# A nanobody at the surface of mannose-6-phosphate isomerase

Our target is a bacterial mannose-6-phosphate isomerase.

Target sequence: MSDDYTTGKDRGKQPFVVNIEDASVENSHYRRTLWTGEHLQLTVMSIDVGDDVGLEVHPDNDQFLRVEQGAGRTEMGPAEDDLNFVREVKDDDVIMVPAGTWHNVVNTGDTPLKLYALYGPPDHEPGTVHPAHKDAEKDPNED

Starting nanobody, numbered sequentially along the chain: EVQLVESGGGLVQAGGSLRLSCVASGIPISRYLLAWYRQPPGNERDWVATIYRDLTIYADSVKGRFTVSRDNAKNTLYLQMNSLEPEDTATYYCWDRRRRIWGQGTLVTVSS

Folding the sequences together gives this model.
């Protein structure tokens, strides 16, 4: 039986087991942390049709993203105006983002794009919930 | 400061065409995700089309009839609407994803 992942409570610093496909596909929030430890943070994301994760850079974190449902395009590069690595992504693809790399993922499909991500080290405050993309960009704890 | 100003709305008969413009100031539109949304009377705002770099993406209800484009020199986003139907009646808004700002909207009324 999966541990409770539906309440917005971050389950970090304790042993935790979840079906990540269920958690990712059932998640309707733009971003929600599930588990934040000392070295890794697990989040789930849902990106509306015609929307994106948002162009950003994490100078101190590597990031793993996996597509659980949908289709998109990932773009990466050394500068905000130099996104020279471009790939289509689909269900079960992994996107690896090195620290200091500008990146974005655009939902190019006709359904919400469902992702989960690992940050190493953690990037968001434990228990963060961003119901929509606008909530992430107004959060004082987000760059 | 970033501002978006829509224009080009009006009354048009079913089957007709209209071109909406959204003039942006304070941002270079070539790099950012921009979108058109529409709000039918008494309803929620619905996504219509997105332009992001070389991608254009459309809602199923407008595919083949609407075309989003931009002119970087004029910093202007366009929505070309062909084969208009009464169901396309709405206030149309442009949306800057990065800055999370809307234009004021421009009303399109399609009469049967």

Every complex here is modeled, and every binding outcome is a prediction from those structures, not a measurement.

## CDR2 and the target's aspartate pair

With R53T/I57S, both in CDR2, this binder is predicted to grip the target about the same. R53 forms a salt bridge with target E75 and contacts target L83, but sits near the target's positive R73. Threonine trades all that for a hydrogen bond to R73, while serine at 57 gives up contact with target T108. Gains and losses may cancel, and the starting design remains the running best.

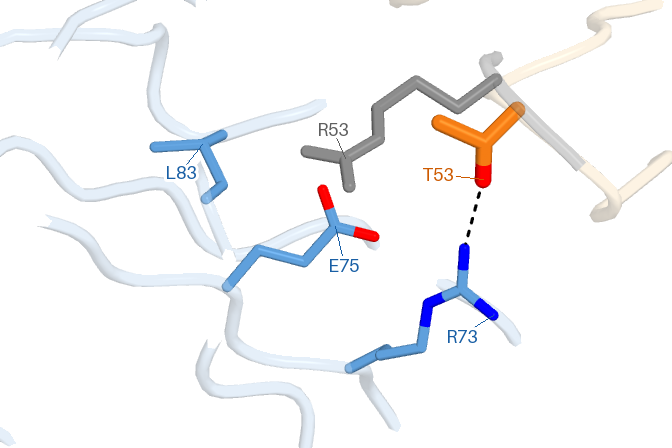
Here is R53T beside target R73, E75 and L83, with the old side chain gray, the new one orange and the target's residues blue. The close-ups each come from a single predicted structure, whose polar contacts are dashed; the text goes by what most predictions agree on, which may be fewer bonds.

On the matter of L34M/I57L, predicted binding improves greatly. Position 34 in CDR1 has no lasting target contact before or after, and leucine at 57 rests against target T108 as isoleucine does. Elsewhere, binder Y32 gains contact with target L55, and the binder's own L55 leaves T108. These small shifts don't explain so large a gain, and we can't credit either swap alone. Both go forward.

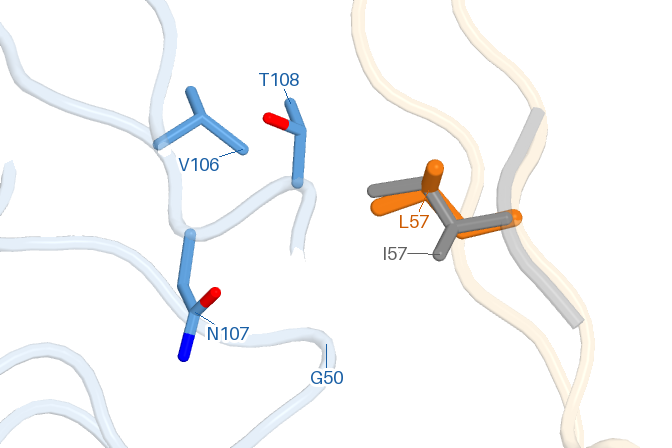
We see I57L with target G50, V106, N107 and T108.

By the model's reckoning, the L33A/R97K variant is a far weaker binder than the running best. L33 in CDR1 lies against target D51 and D52. R97 in CDR3 forms salt bridges with that same pair and hydrogen bonds to target Y30, H133 and the V53 backbone. The variant has no reliable placement. Alanine may be too small, and lysine, though still positive, lacks arginine's broad hydrogen-bonding head.

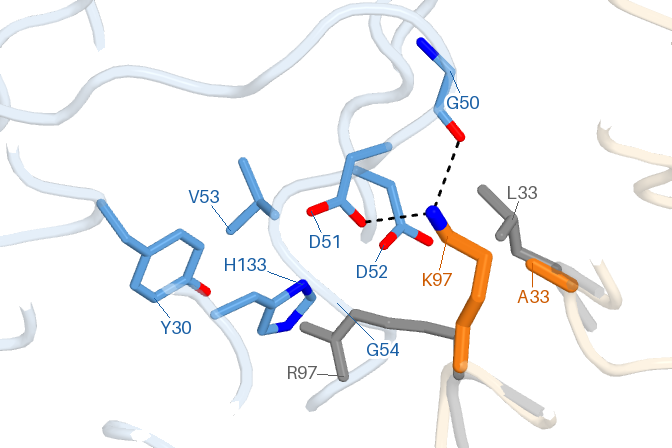
R97K and L33A appear with target Y30, D51, D52, V53 and H133.

Swap in R53S and the binder ends up weaker in the prediction. Serine only grazes target E75, losing the salt bridge and the packing against target L83. Why is threonine tolerated earlier? Its hydrogen bond to target R73 may compensate, although that trial also changes position 57. We keep arginine.

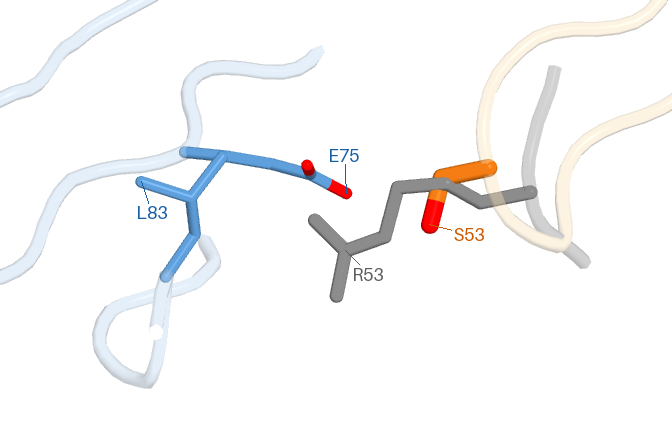
This is R53S beside target E75 and L83.

We change the binder by T50V/R98P, and the computed outcome is a steep decline. T50 in CDR2 sits against target G50 and hydrogen bonds to its backbone, while R98 in CDR3 merely brushes target E80. The variant's position is uncertain, so we reason from chemistry: valine keeps threonine's shape but has no hydroxyl, and proline could distort CDR3.

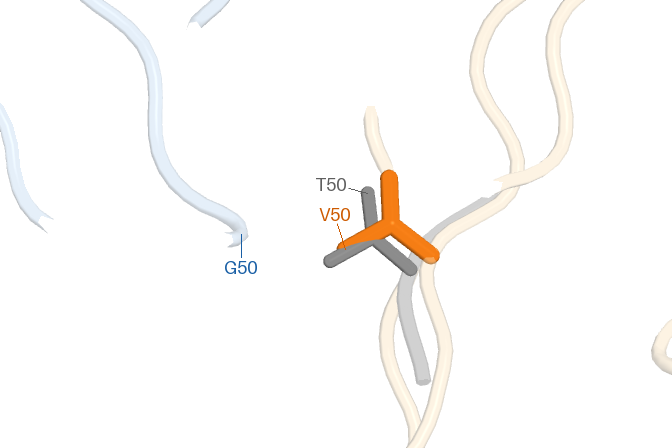
T50V is shown with target G50.

## CDR1 and CDR3

After R31I, the binder is expected to bind tighter. This CDR1 position exchanges contact with target D81 for contact with target E80, and binder W95 now meets target D51. You might expect arginine to suit such acidic neighbors, but in the running best it makes no salt bridge. A compact, branched side chain may simply fit better. I31 goes forward.

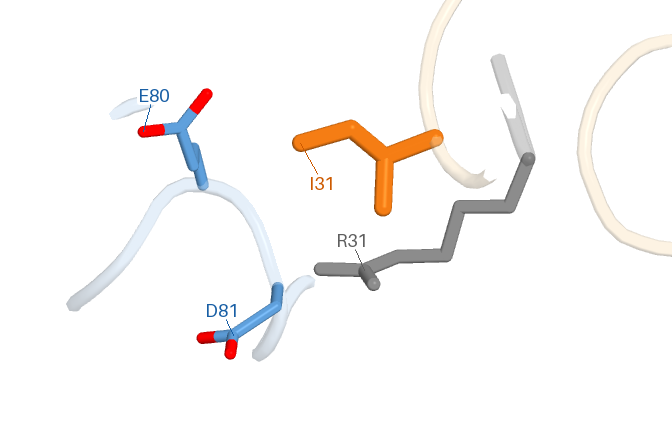
Here R31I sits beside target E80 and D81.

With R100D, the modeled grip on the target is about the same. Arginine at this CDR3 position leans on target H133 and E137, whereas aspartate touches target K134. This helical stretch offers both charges, which may be why a reversal is tolerated. The running best keeps R100.

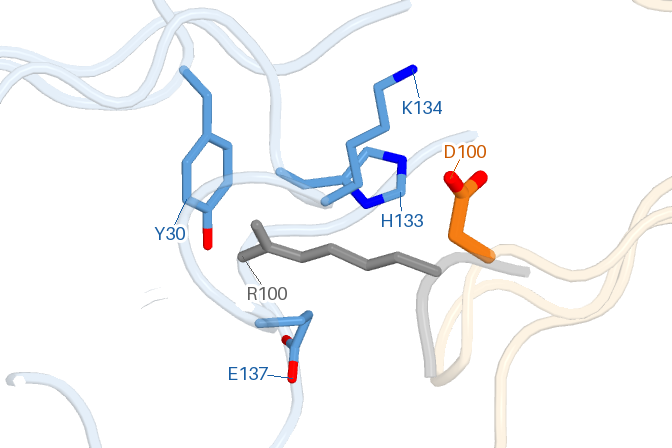
We see R100D with target Y30, H133, K134 and E137.

As for L33F/D54N, predicted binding suffers badly. Phenylalanine still lies against target D51 and D52, but binder T50 loses its packing with target G50, and binder W95 leaves D51. In CDR2, asparagine reduces D54's salt bridge with target R73 to a hydrogen bond. New CDR3 salt bridges to target E80 and E137 don't rescue the design. The bulkier ring, the lost charge or both could be responsible.

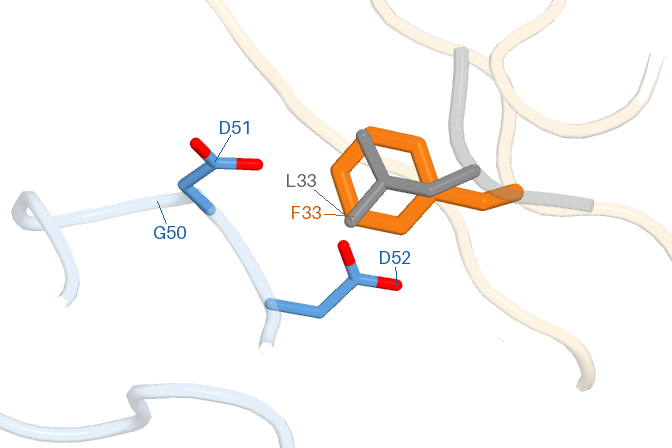
L33F appears beside target G50, D51 and D52.

## Around target E75, E80 and H133

By the model's reckoning, Y52P makes a much weaker binder than the running best. This CDR2 tyrosine hydrogen bonds to target E75 and N104 and nestles against E75 and V106 on the target's strands. With proline, no dependable binding arrangement emerges. It removes both the aromatic ring and the hydroxyl, and may also bend the loop.

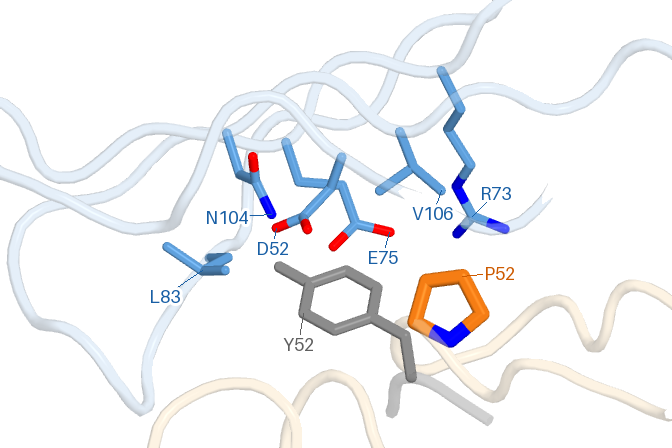
This is Y52P among target residues including E75, N104 and V106.

Swap in R53Y/I101V and we end up with a far weaker predicted binder. R53 supplies the salt bridge to target E75 and a hydrogen bond to the target's L83 backbone, while I101 in CDR3 hardly reaches target P140. The variant can't be placed with confidence. A neutral, rigid ring at 53 is a plausible culprit, given the loss with serine, but valine may contribute.

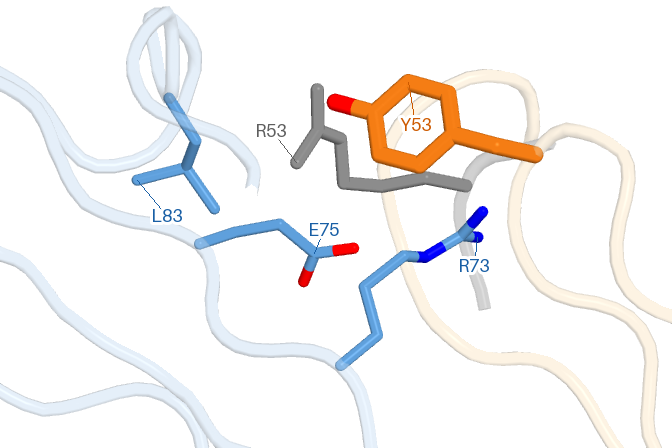
R53Y is shown with target R73, E75 and L83.

The next change is Y52S/R97H, and the outcome is a sharp decline in modeled binding. Again we have no trustworthy complex to inspect. Serine is probably too short for tyrosine's bonds to target E75 and N104. Histidine, shorter than arginine and mostly neutral, seems a poor partner for target D51 and D52. This trial can't separate those effects.

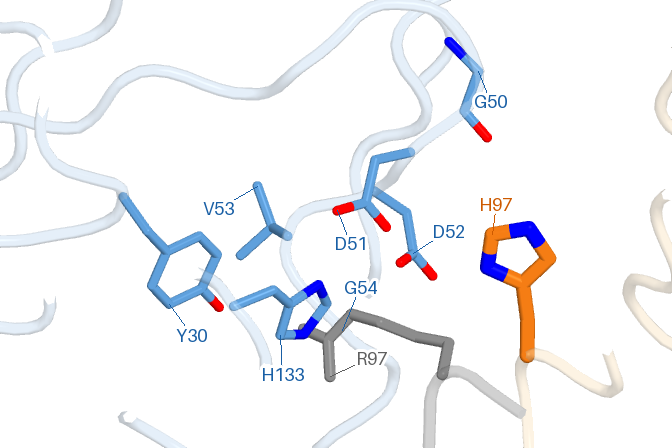
Here is R97H with target Y30, D51, D52, V53 and H133.

After I31L/R98S, the binder is expected to bind more loosely. Leucine keeps the contact with target E80 and adds target D81, yet binder W95 slips off target D51. Serine gives up R98's faint touch on target L55. Side-chain branching at 31 might matter, but the contacts don't settle the cause. I31 and R98 stay.

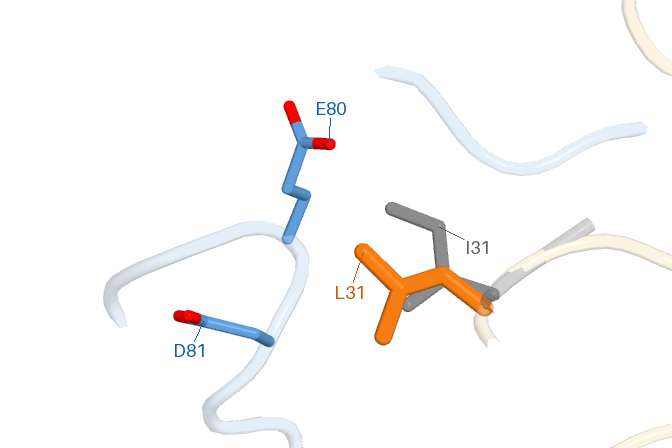
We see I31L beside target E80 and D81.

With Y52T, this binder is predicted to grip far worse. Threonine has a hydroxyl, but holds none of tyrosine's contacts with target E75, N104 or V106. The whole binder shifts, its I31 leaving target E80 and its R53 losing the salt bridge to E75. Together with proline and serine, this suggests that tyrosine's reach and ring help seat the nanobody.

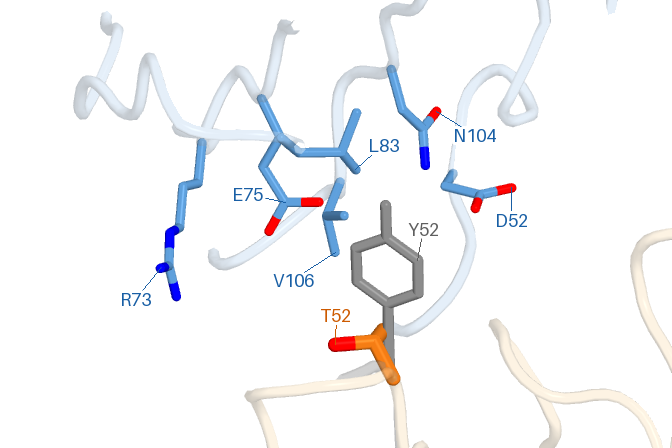
Y52T appears among target residues including E75, N104 and V106.

On the matter of L57H/R97H, computed binding suffers heavily. H57 keeps target T108 and adds target V49, G50 and a hydrogen bond to the N107 backbone. H97 still touches target H133, but offers target D51 and D52 only hydrogen bonds in place of salt bridges. Binder W95 also loses D51. Every replacement of R97 so far accompanies a large loss, which points toward arginine, though none is tested alone.

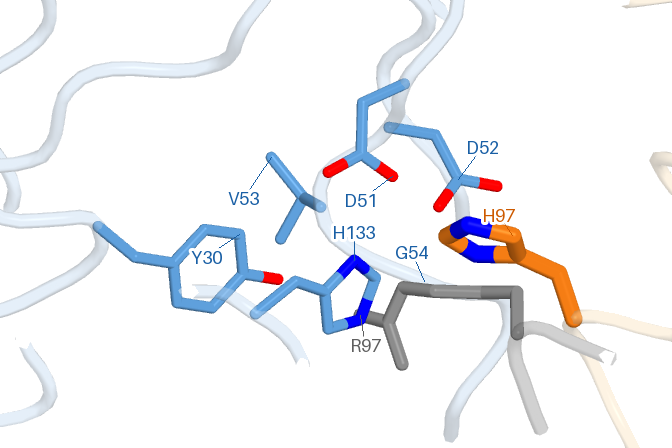
This view shows R97H near target D51, D52, V53 and H133.

## The loop margins and target R73

By the model's reckoning, the T56E/R99N variant is a stronger binder than the running best. Neither position, 56 in CDR2 or 99 in CDR3, holds a stable target contact before or after. Instead, binder W95 gains target K134, binder R100 gains target K138, and binder R98 hydrogen bonds to the target's L55 backbone. The benefit is presumably indirect, perhaps through loop shape. We carry both swaps forward.

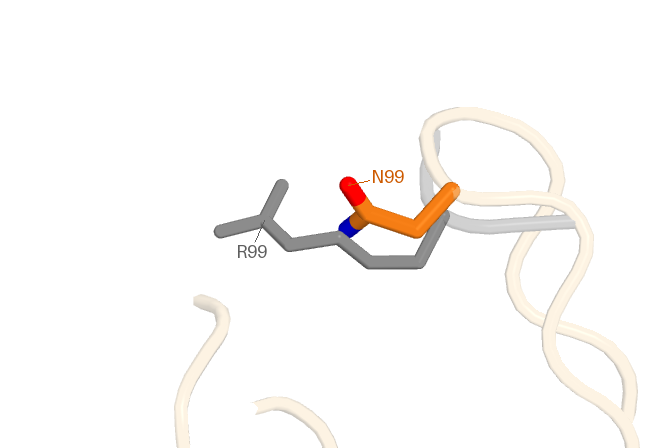
Here is R99N, with no target residue near enough to draw.

Swap in D54L/R100Y and the binder ends up much weaker in the model. Leucine abandons the salt bridge to target R73. Tyrosine touches target K134, giving up arginine's contacts with target H133, E137 and K138 and its salt bridge to target E142. Binder Y37 and W95 also lose their hold on that helix. Aspartate is tolerated at 100 earlier, which casts suspicion on D54L, but R100 now has more to lose.

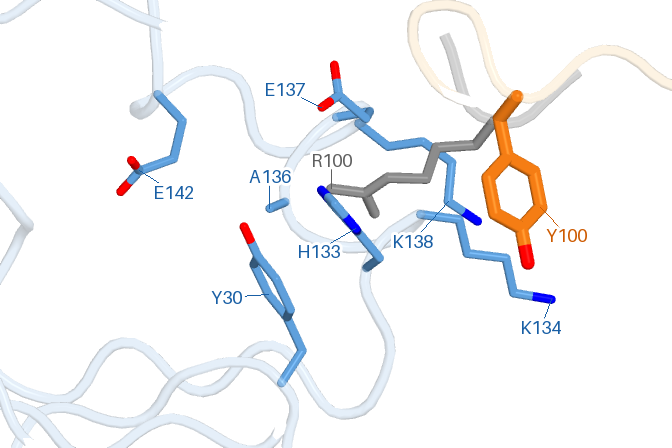
R100Y is shown with target H133, K134, E137, K138 and E142.

We make the change Y32V/L33V in CDR1, and the outcome is a large predicted decline. Y32 rests on target L55 and hydrogen bonds to target E80, while L33 covers target D51 and D52. The variant finds no convincing position on the target. The valines may be too short to span these gaps, and neither can replace tyrosine's hydroxyl.

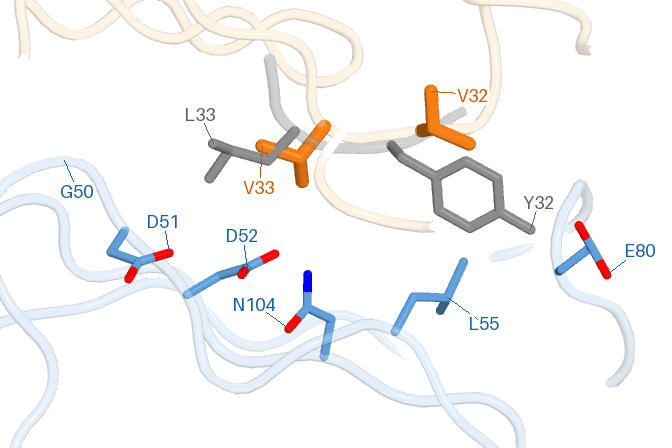
We see L33V and Y32V with target D51, D52, L55 and E80.

After L55I in CDR2, the binder is predicted to hold more loosely. Leucine touches target R73 and V106, whereas isoleucine keeps only R73. Binder R97 gains contact with target D52, but binder R100 loses target K138. The two side chains are the same size, so branching closer to the backbone probably spoils the reach to V106. Leucine stays.

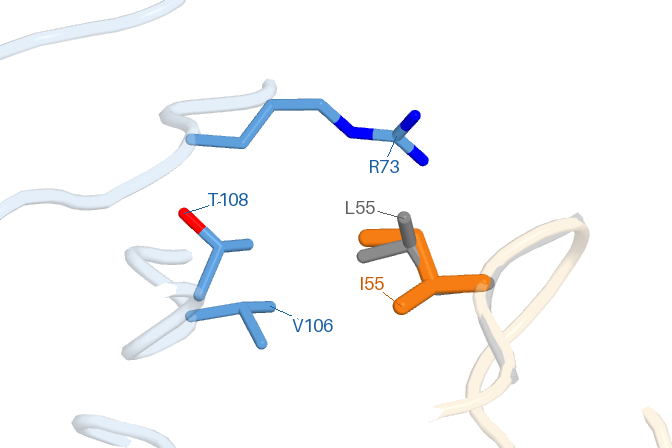
L55I appears beside target R73, V106 and T108.

## The interface as a whole

The best design carries R31I/L34M/T56E/I57L/R99N. It is predicted to bind far better than the start, with a confidently modeled interface.

Final sequence: EVQLVESGGGLVQAGGSLRLSCVASGIPISIYLMAWYRQPPGNERDWVATIYRDLELYADSVKGRFTVSRDNAKNTLYLQMNSLEPEDTATYYCWDRRNRIWGQGTLVTVSS

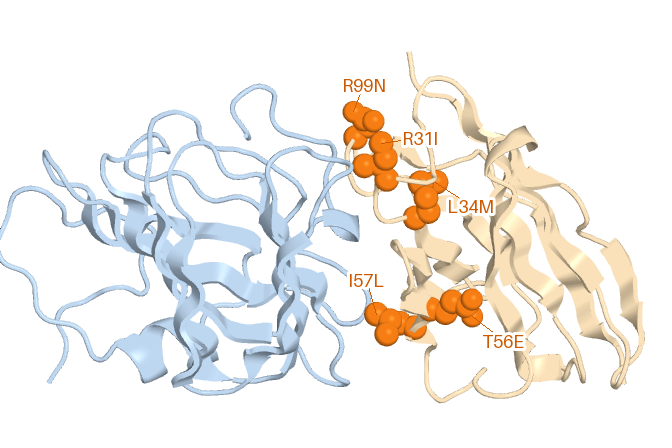
This is the whole final complex, with the target pale blue, the binder pale orange and the side chains that differ from the start as orange spheres.

So what does this target want? In CDR2, the predictions favor tyrosine at 52 to reach target E75, N104 and V106, arginine over serine at 53 to pair with E75, and leucine over isoleucine at 55. Single swaps support those choices, as they do isoleucine over arginine at 31.

From paired swaps, with less certainty, the predictions favor arginine at 97 and leucine at 33 against target D51 and D52, aspartate at 54 opposite target R73, threonine at 50 for the target's G50 backbone, and tyrosine at 32 for target E80. They also favor binder M34 with L57, and E56 with N99, though of these only L57 steadily touches the target.

They argue against shrinking the tyrosines, neutralizing positions 54 or 97, and resizing the leucine at 33. The predicted gains come from keeping that central network and adjusting the residues around it.